Biochemist: What surface does this 65-residue minibinder cover on its target, the lysozyme inhibitor LprI-like N-terminal domain-containing protein?

The target sequence is MLLRRLVPGLLVLALAAPEAFAASDPIDPQKEYSPAYDACLNSGDAIKGVTVAMAGCTNEELQKQDARLNRAYKAVMARRSKAEQAKLRTVQRAWIKRRDAECQEDLTGGTIDMLNIGGCHLSMTTVRAVELERMAKKR

The starting binder is QDSLAAYFWALLDAFLPALRGGRVTRAEVRAFRAWARRYAAEHGIDPDEPKVRTLRSEIEEYLRR

This is the structural model for those sequences.
Amino acid sequence: MLLRRLVPGLLVLALAAPEAFAASDPIDPQKEYSPAYDACLNSGDAIKGVTVAMAGCTNEELQKQDARLNRAYKAVMARRSKAEQAKLRTVQRAWIKRRDAECQEDLTGGTIDMLNIGGCHLSMTTVRAVELERMAKKR
Amino acid sequence: QDSLAAYFWALLDAFLPALRGGRVTRAEVRAFRAWARRYAAEHGIDPDEPKVRTLRSEIEEYLRR
Repeated sequence: MLLRRLVPGLLVLALAAPEAFAASDPIDPQKEYSPAYDACLNSGDAIKGVTVAMAGCTNEELQKQDARLNRAYKAVMARRSKAEQAKLRTVQRAWIKRRDAECQEDLTGGTIDMLNIGGCHLSMTTVRAVELERMAKKR
Repeated sequence: QDSLAAYFWALLDAFLPALRGGRVTRAEVRAFRAWARRYAAEHGIDPDEPKVRTLRSEIEEYLRR
């Protein structure tokens, strides 16, 4: 029975390439955020639903996950040849452009856009940080 | 290098219409100003950049009302 989890990403990976490579564990960015993120959202003006305060919580967590990503990127680079470093640099620059473009789609013109932009950046940056950490662990 | 530069500009682009449309409180405007000033200082954002100058001018005008 289809499990309602219709996971196009997993199925797409399985359809596009050798199935063994599609077996990577999925990344749930919500499980990767620091405890401080939840604490911030549950305090002050953020818990009252003040959009700019909620965006502030997201900004703080995004800075942490960006720093995490940069550390993982450096760790991968340290173990790669110059040719592999050039490829990863190209991939990473393309990923940044893709993230920045995707996170600016479907804006409404209200302050909720700050949350949507911030949430998108936070989610994508966190997933990429974990991907790079996994790459750094492989030889 | 600041891989989050586009993020900062996107937040400014989201905030300006809300400010112009009056869909913000004075507390939200002050909070945004504080965040943007800190972010810009920490990440070397040019204070003379047109969007930054526009944001600063419109925020100060809003808060003086």

Structural biologist: It covers a mostly helical surface and an adjoining loop. The binder's first helix lies against the target's hydrophobic Leu62, Met114 and Ile117, while its second reaches Val52, Asn59 and Glu60. Binder loops form hydrogen bonds with the target's Asp66, Arg99 and Gly109. All structures and effects on binding discussed here are computed, not measured.

Biochemist: Take the best design so far as the reference, beginning with that binder. What does the replacement of its Glu42 with Asn do?

Structural biologist: Glu42, in the second helix, only grazes the target's Gln63. The mutant scores about level with the reference, which stays as it is. Asn42 makes no lasting contact, so this position probably contributes little.

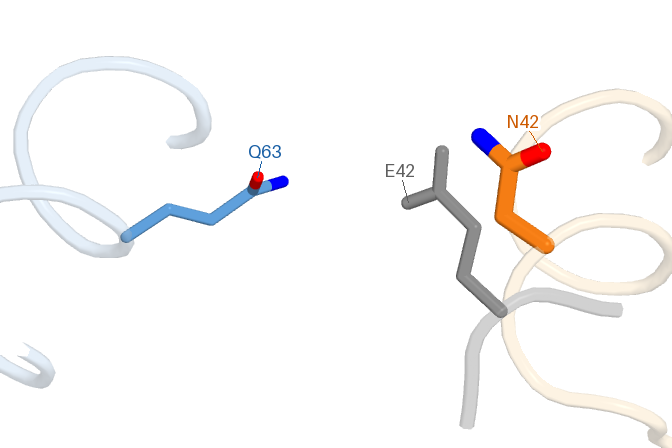
Binder Glu42 to Asn beside target Gln63, with the old side chain gray, the new one orange and target residues blue. Here and below, any dashes link polar atoms that lie close in one sampled model; the text counts only contacts that most of the models share.

Biochemist: What about Tyr7 to Leu, in the first helix?

Structural biologist: Tyr7 hydrogen-bonds to the target's Asn59 and rests against it, Leu62, Ile117 and His121. Predicted affinity falls. The mutant cannot be placed reliably on the target, so its contacts are unknown. Leucine lacks both the ring and the hydroxyl, which may suit this partly polar patch.

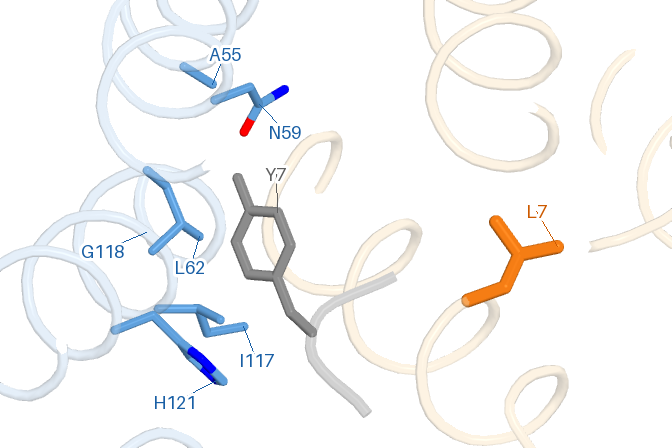
Tyr7 to Leu, overlaid on the earlier pose, with target Asn59, Leu62, Ile117 and His121.

Biochemist: And Ala10 to Leu, a turn further along?

Structural biologist: Ala10 touches the target's Gln104 and Ile117. This mutant comes out far ahead in the prediction and becomes the reference. Leu10 lies against target Asp100. Elsewhere, binder Glu28 meets target Thr111 and hydrogen-bonds to it, and binder His43 bonds to Gln63, while binder Ala6 and Tyr7 lose touch with Asp100 and Ile117, respectively. The larger side chain may adjust how the helices sit, spreading the benefit beyond its own contact.

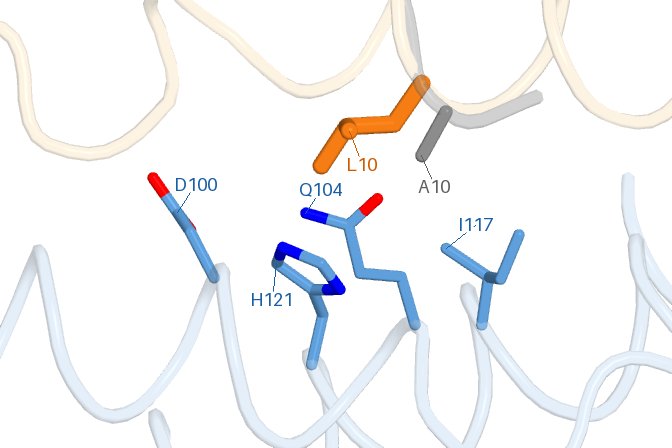
Ala10 to Leu among target Asp100, Gln104, Ile117 and His121.

Biochemist: With Leu10 carried forward, how does Arg23 to Asn fare?

Structural biologist: Arg23, in the loop between those helices, hydrogen-bonds to the backbone of target Gly109. The mutant scores below the reference. Asn23 keeps that bond, so the contacts do not explain the drop.

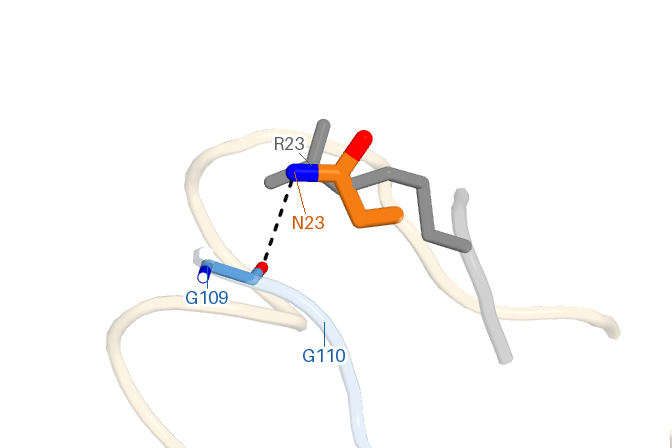
Arg23 to Asn next to target Gly109 and Gly110.

Biochemist: What happens with Glu28 to Leu?

Structural biologist: From the second helix, Glu28 leans on the target's Val52 and Thr111 and hydrogen-bonds to the latter. Predicted affinity falls sharply, and no trustworthy arrangement of the complex emerges. A leucine side chain cannot accept a hydrogen bond, which suggests that hydrophobic contact alone is insufficient here.

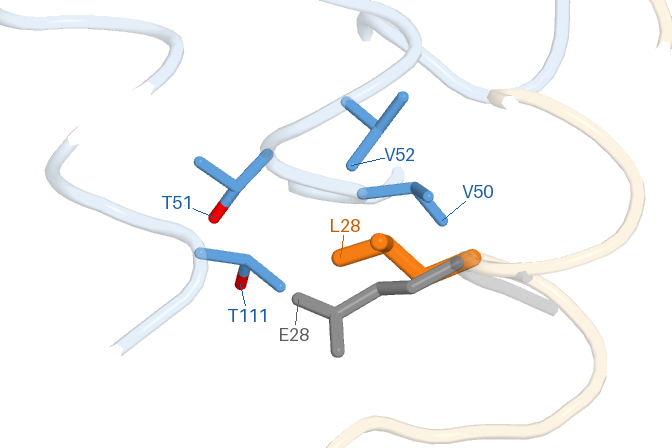
Glu28 to Leu, superimposed on the earlier pose, with target Val52 and Thr111.

Biochemist: How about Gln1 to Arg, at the binder's amino terminus?

Structural biologist: Gln1 brushes the target's Asn70, Tyr73, Gln92, Arg93 and Ile96. The mutant comes out behind in the prediction. Arg1 finds no stable partner; binder Tyr7 regains Ile117, but binder Glu28 no longer nestles against Thr111. Added positive charge near target Arg93 could be unfavorable, though that is only an inference.

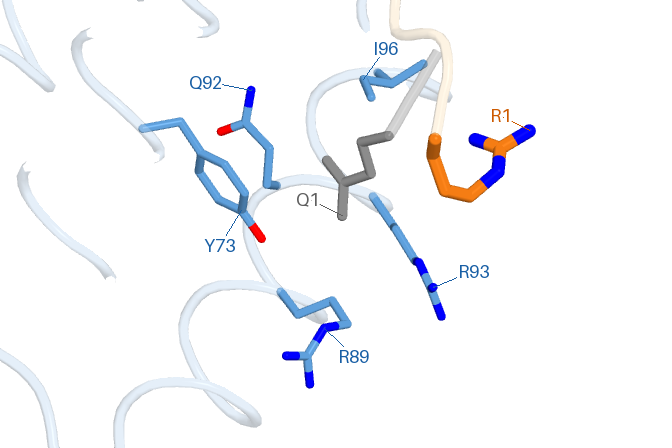
Gln1 to Arg with target Tyr73, Arg89, Gln92, Arg93 and Ile96.

Biochemist: Back in the second helix, what does Glu28 to Lys do?

Structural biologist: The reference glutamate still touches target Val52 and bonds to Thr111. Lysine scores far below it, leaving the binder's position uncertain. This replacement reverses the charge and swaps a hydrogen-bond acceptor for a donor. Together with the leucine result, it points to the carboxylate as the useful feature.

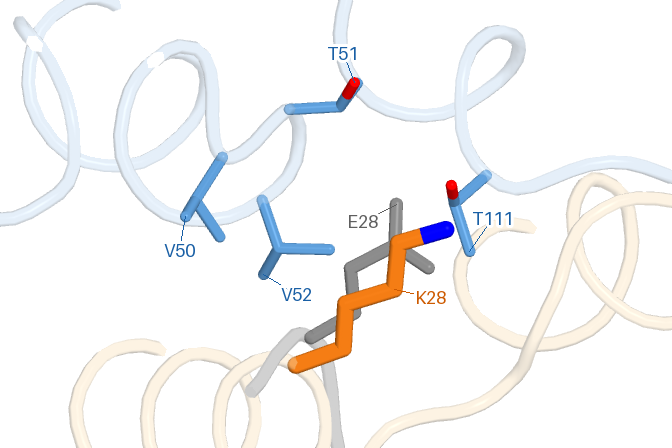
Glu28 to Lys, laid over the earlier pose, with target Val50, Thr51, Val52 and Thr111.

Biochemist: And Leu4 to Met?

Structural biologist: Leu4, just before the first helix, sits against the target's Leu62 and Asp66. Predicted affinity falls. Met4 keeps both neighbors, while binder Glu28 picks up target Val50 and binder His43 loses its bond to Gln63. The branched, less flexible leucine may simply fit this spot better.

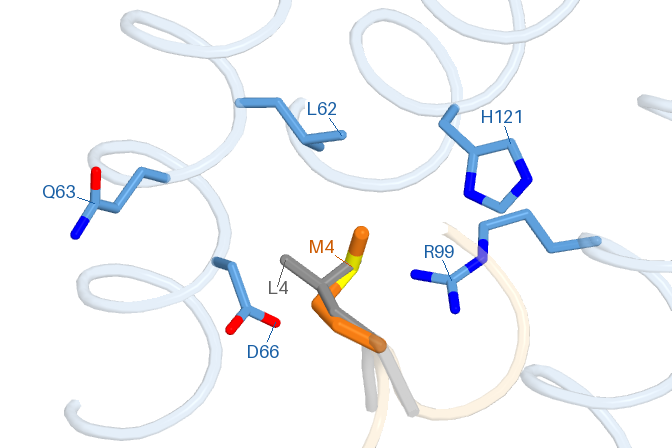
Leu4 to Met near target Leu62, Gln63 and Asp66.

Biochemist: What comes of Trp35 to His?

Structural biologist: Trp35, in the second helix, lies against target Asn59. The prediction puts this mutant far behind, with no dependable placement. Histidine is smaller and more polar, so it probably cannot supply the broad surface that tryptophan offers.

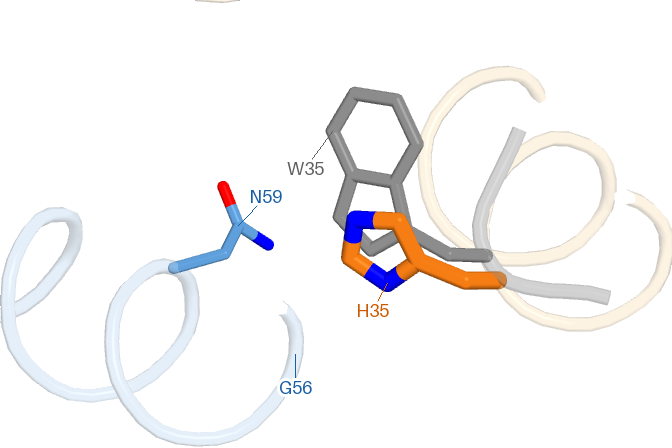
Trp35 to His beside target Gly56 and Asn59.

Biochemist: How does Ala18 to Thr compare?

Structural biologist: Ala18, in the first helix, meets Gly110 in a target loop. The mutant scores far below the reference, and how it would dock is unclear. Glycine allows a close approach to the backbone, so there may be room for a methyl group but not for branched threonine, which also favors helices less.

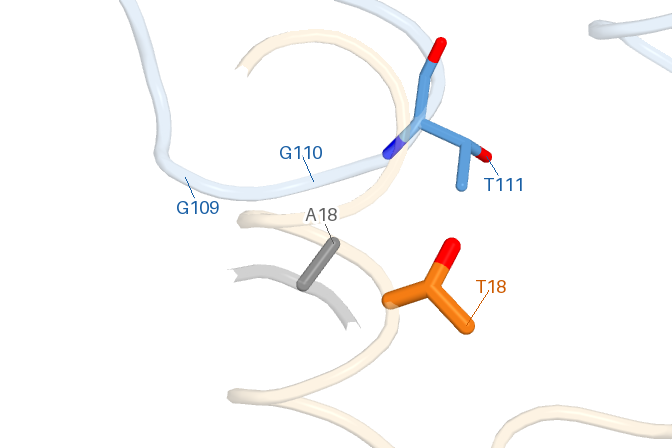
Ala18 to Thr, overlaid on the earlier pose, with target Gly109, Gly110 and Thr111.

Biochemist: What about Glu28 to Asp?

Structural biologist: Again the starting contacts are target Val52 and Thr111, with a hydrogen bond to the threonine. Predicted affinity rises greatly, making this mutant the reference. Asp28 still touches both residues but now hydrogen-bonds to the backbone of target Thr51 and Val52. Nearby, binder Arg23, Val24 and Ala27 settle against target Gly109, Thr111 and Val50, respectively. Aspartate keeps the carboxylate on a side chain one carbon shorter, which seems to position it for the backbone and let its neighbors draw closer.

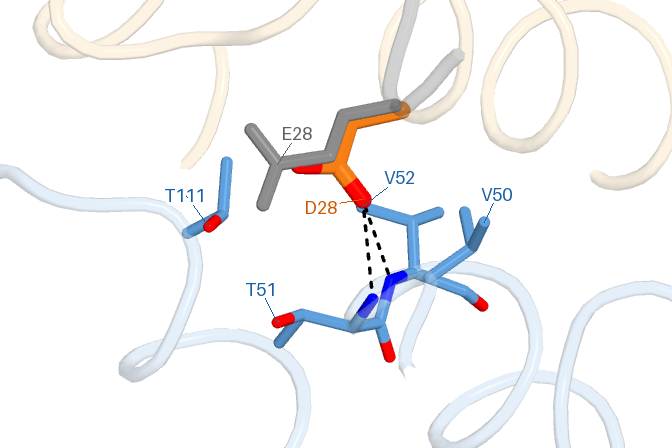
Glu28 to Asp with target Val50, Thr51, Val52 and Thr111.

Biochemist: The reference now carries Leu10 and Asp28. What does Ser3 to Asp do?

Structural biologist: Ser3, in the opening loop, hydrogen-bonds to target Asp66, touches Ile96 and bonds through its own backbone to Arg99. The mutant comes out far behind in the prediction. Asp3 forms a salt bridge with Arg99 but sits close to the negatively charged Asp66. The binder shifts, and its Leu10 loses contact with target Asp100. Repulsion between the acids likely outweighs the salt bridge.

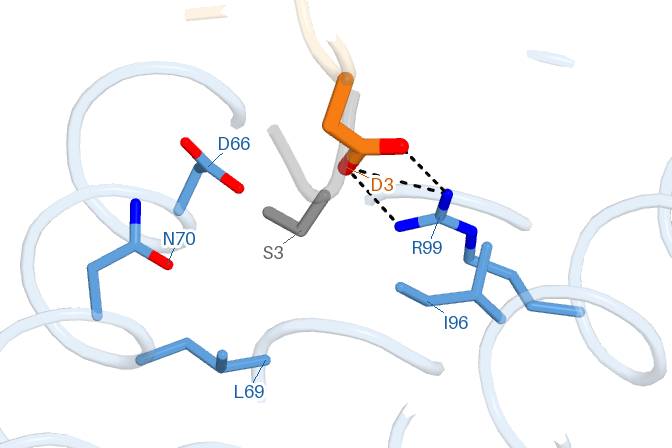
Ser3 to Asp among target Asp66, Ile96 and Arg99.

Biochemist: And Ala14 to Leu, in the first helix?

Structural biologist: Ala14 makes only glancing contact with the target's Leu107, Asp113, Met114 and Ile117. Predicted affinity falls steeply, and the modelled complex is too uncertain to read. Those light contacts may mark a confined space that leucine overfills.

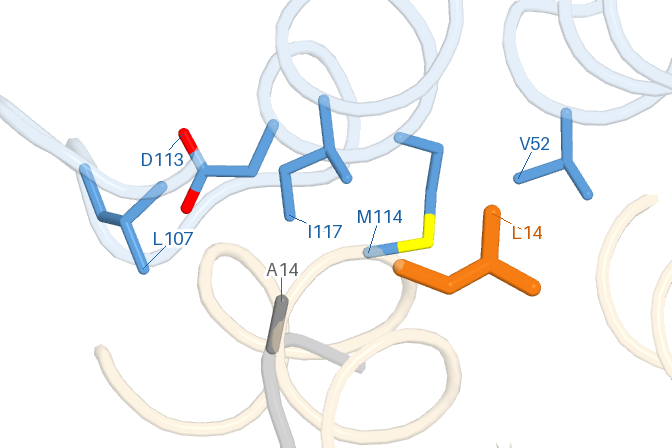
Ala14 to Leu, superimposed on the earlier pose, with target Leu107, Asp113, Met114 and Ile117.

Biochemist: How does Phe32 to Leu turn out?

Structural biologist: Phe32 reaches from the second helix to the target's Val52 and Met114. Leucine scores far below it and yields no reliable docking. Although still hydrophobic, it may be too small to span those residues as the flat ring does.

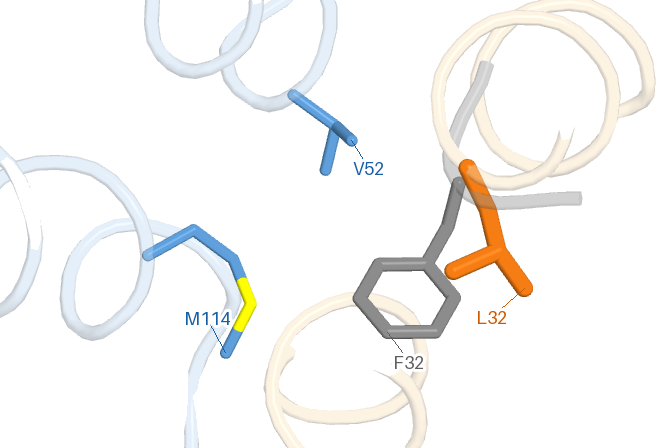
Phe32 to Leu, laid over the earlier pose, with target Val52 and Met114.

Biochemist: What about Ala27 to Arg, in the same helix?

Structural biologist: Ala27 rests on target Val50. There is a large fall in predicted affinity. Arg27 still touches Val50, so the contacts offer no clear reason. A long, charged side chain might be awkward this close to a hydrophobic residue.

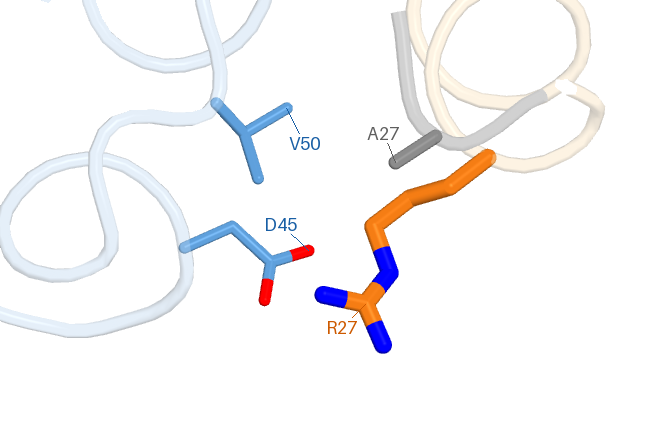
Ala27 to Arg with target Asp45 and Val50.

Biochemist: What does Leu4 to Met do now that Asp28 is present?

Structural biologist: Leu4 still lies against target Leu62 and Asp66. Once more the mutant scores below the reference. Met4 keeps both contacts and adds Gln63, so touching more residues need not help. The result on both backgrounds is consistent with a preference for leucine's shape.

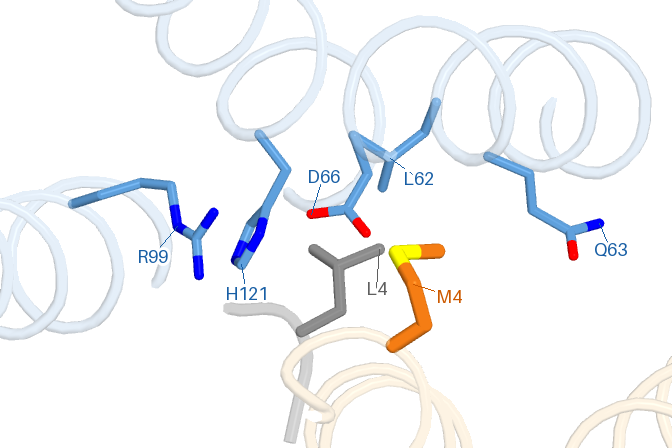
Leu4 to Met with target Leu62, Gln63, Asp66, Arg99 and His121.

Biochemist: And Tyr7 to Phe?

Structural biologist: In this reference, Tyr7 fits against the target's Asn59, Leu62, Gly118 and His121. The mutant lands far behind in the prediction, without a convincing placement. Both phenylalanine and leucine lack the hydroxyl, which suggests that it matters. However, Tyr7 no longer shows its starting hydrogen bond to Asn59, so the contacts leave the reason open.

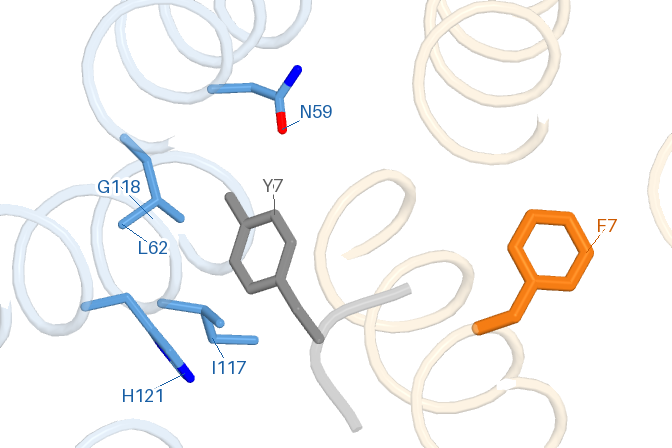
Tyr7 to Phe, overlaid on the earlier pose, with target Asn59, Leu62, Gly118 and His121.

Biochemist: Which design is best overall?

Structural biologist: The one combining Ala10 to Leu with Glu28 to Asp. It scores far above the starting binder, and its interface is predicted with confidence, though whether it really binds is unknown.

Its sequence is QDSLAAYFWLLLDAFLPALRGGRVTRADVRAFRAWARRYAAEHGIDPDEPKVRTLRSEIEEYLRR

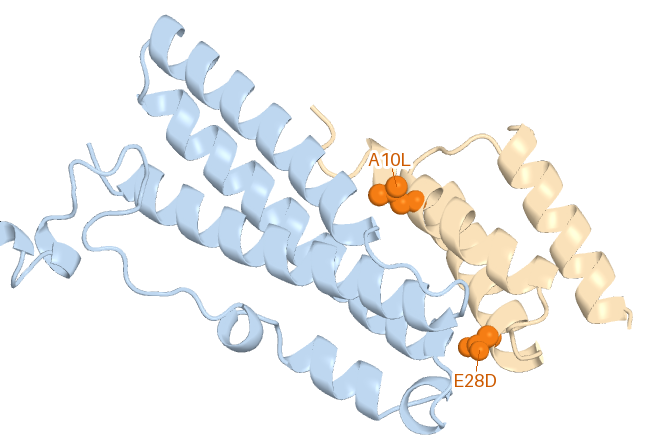
The final complex, with the target pale blue, the binder pale orange and the changed side chains, Leu10 and Asp28, as orange spheres.

Biochemist: So what does this target want from a binder?

Structural biologist: The predictions favor a short acidic side chain at binder position 28, reaching the backbone of target Thr51 and Val52, and leucine at position 10, beside target Asp100. They also favor keeping the binder's large aromatics: Tyr7 against Leu62 and His121, Phe32 across Val52 and Met114, and Trp35 on Asn59. Ser3, Leu4 and Arg23 are each preferred to the alternative tried. Binder Leu11 and Phe15 cover target Met114, and binder Arg38 pairs with Glu60, but no replacement tests their importance.

The predictions argue against enlarging the alanines at binder positions 14, 18 and 27, though each case rests on a single replacement. They also disfavor an acid at position 3 beside target Asp66, arginine at position 1, loss of the Tyr7 hydroxyl, and a hydrophobic or positive side chain in place of the carboxylate at position 28.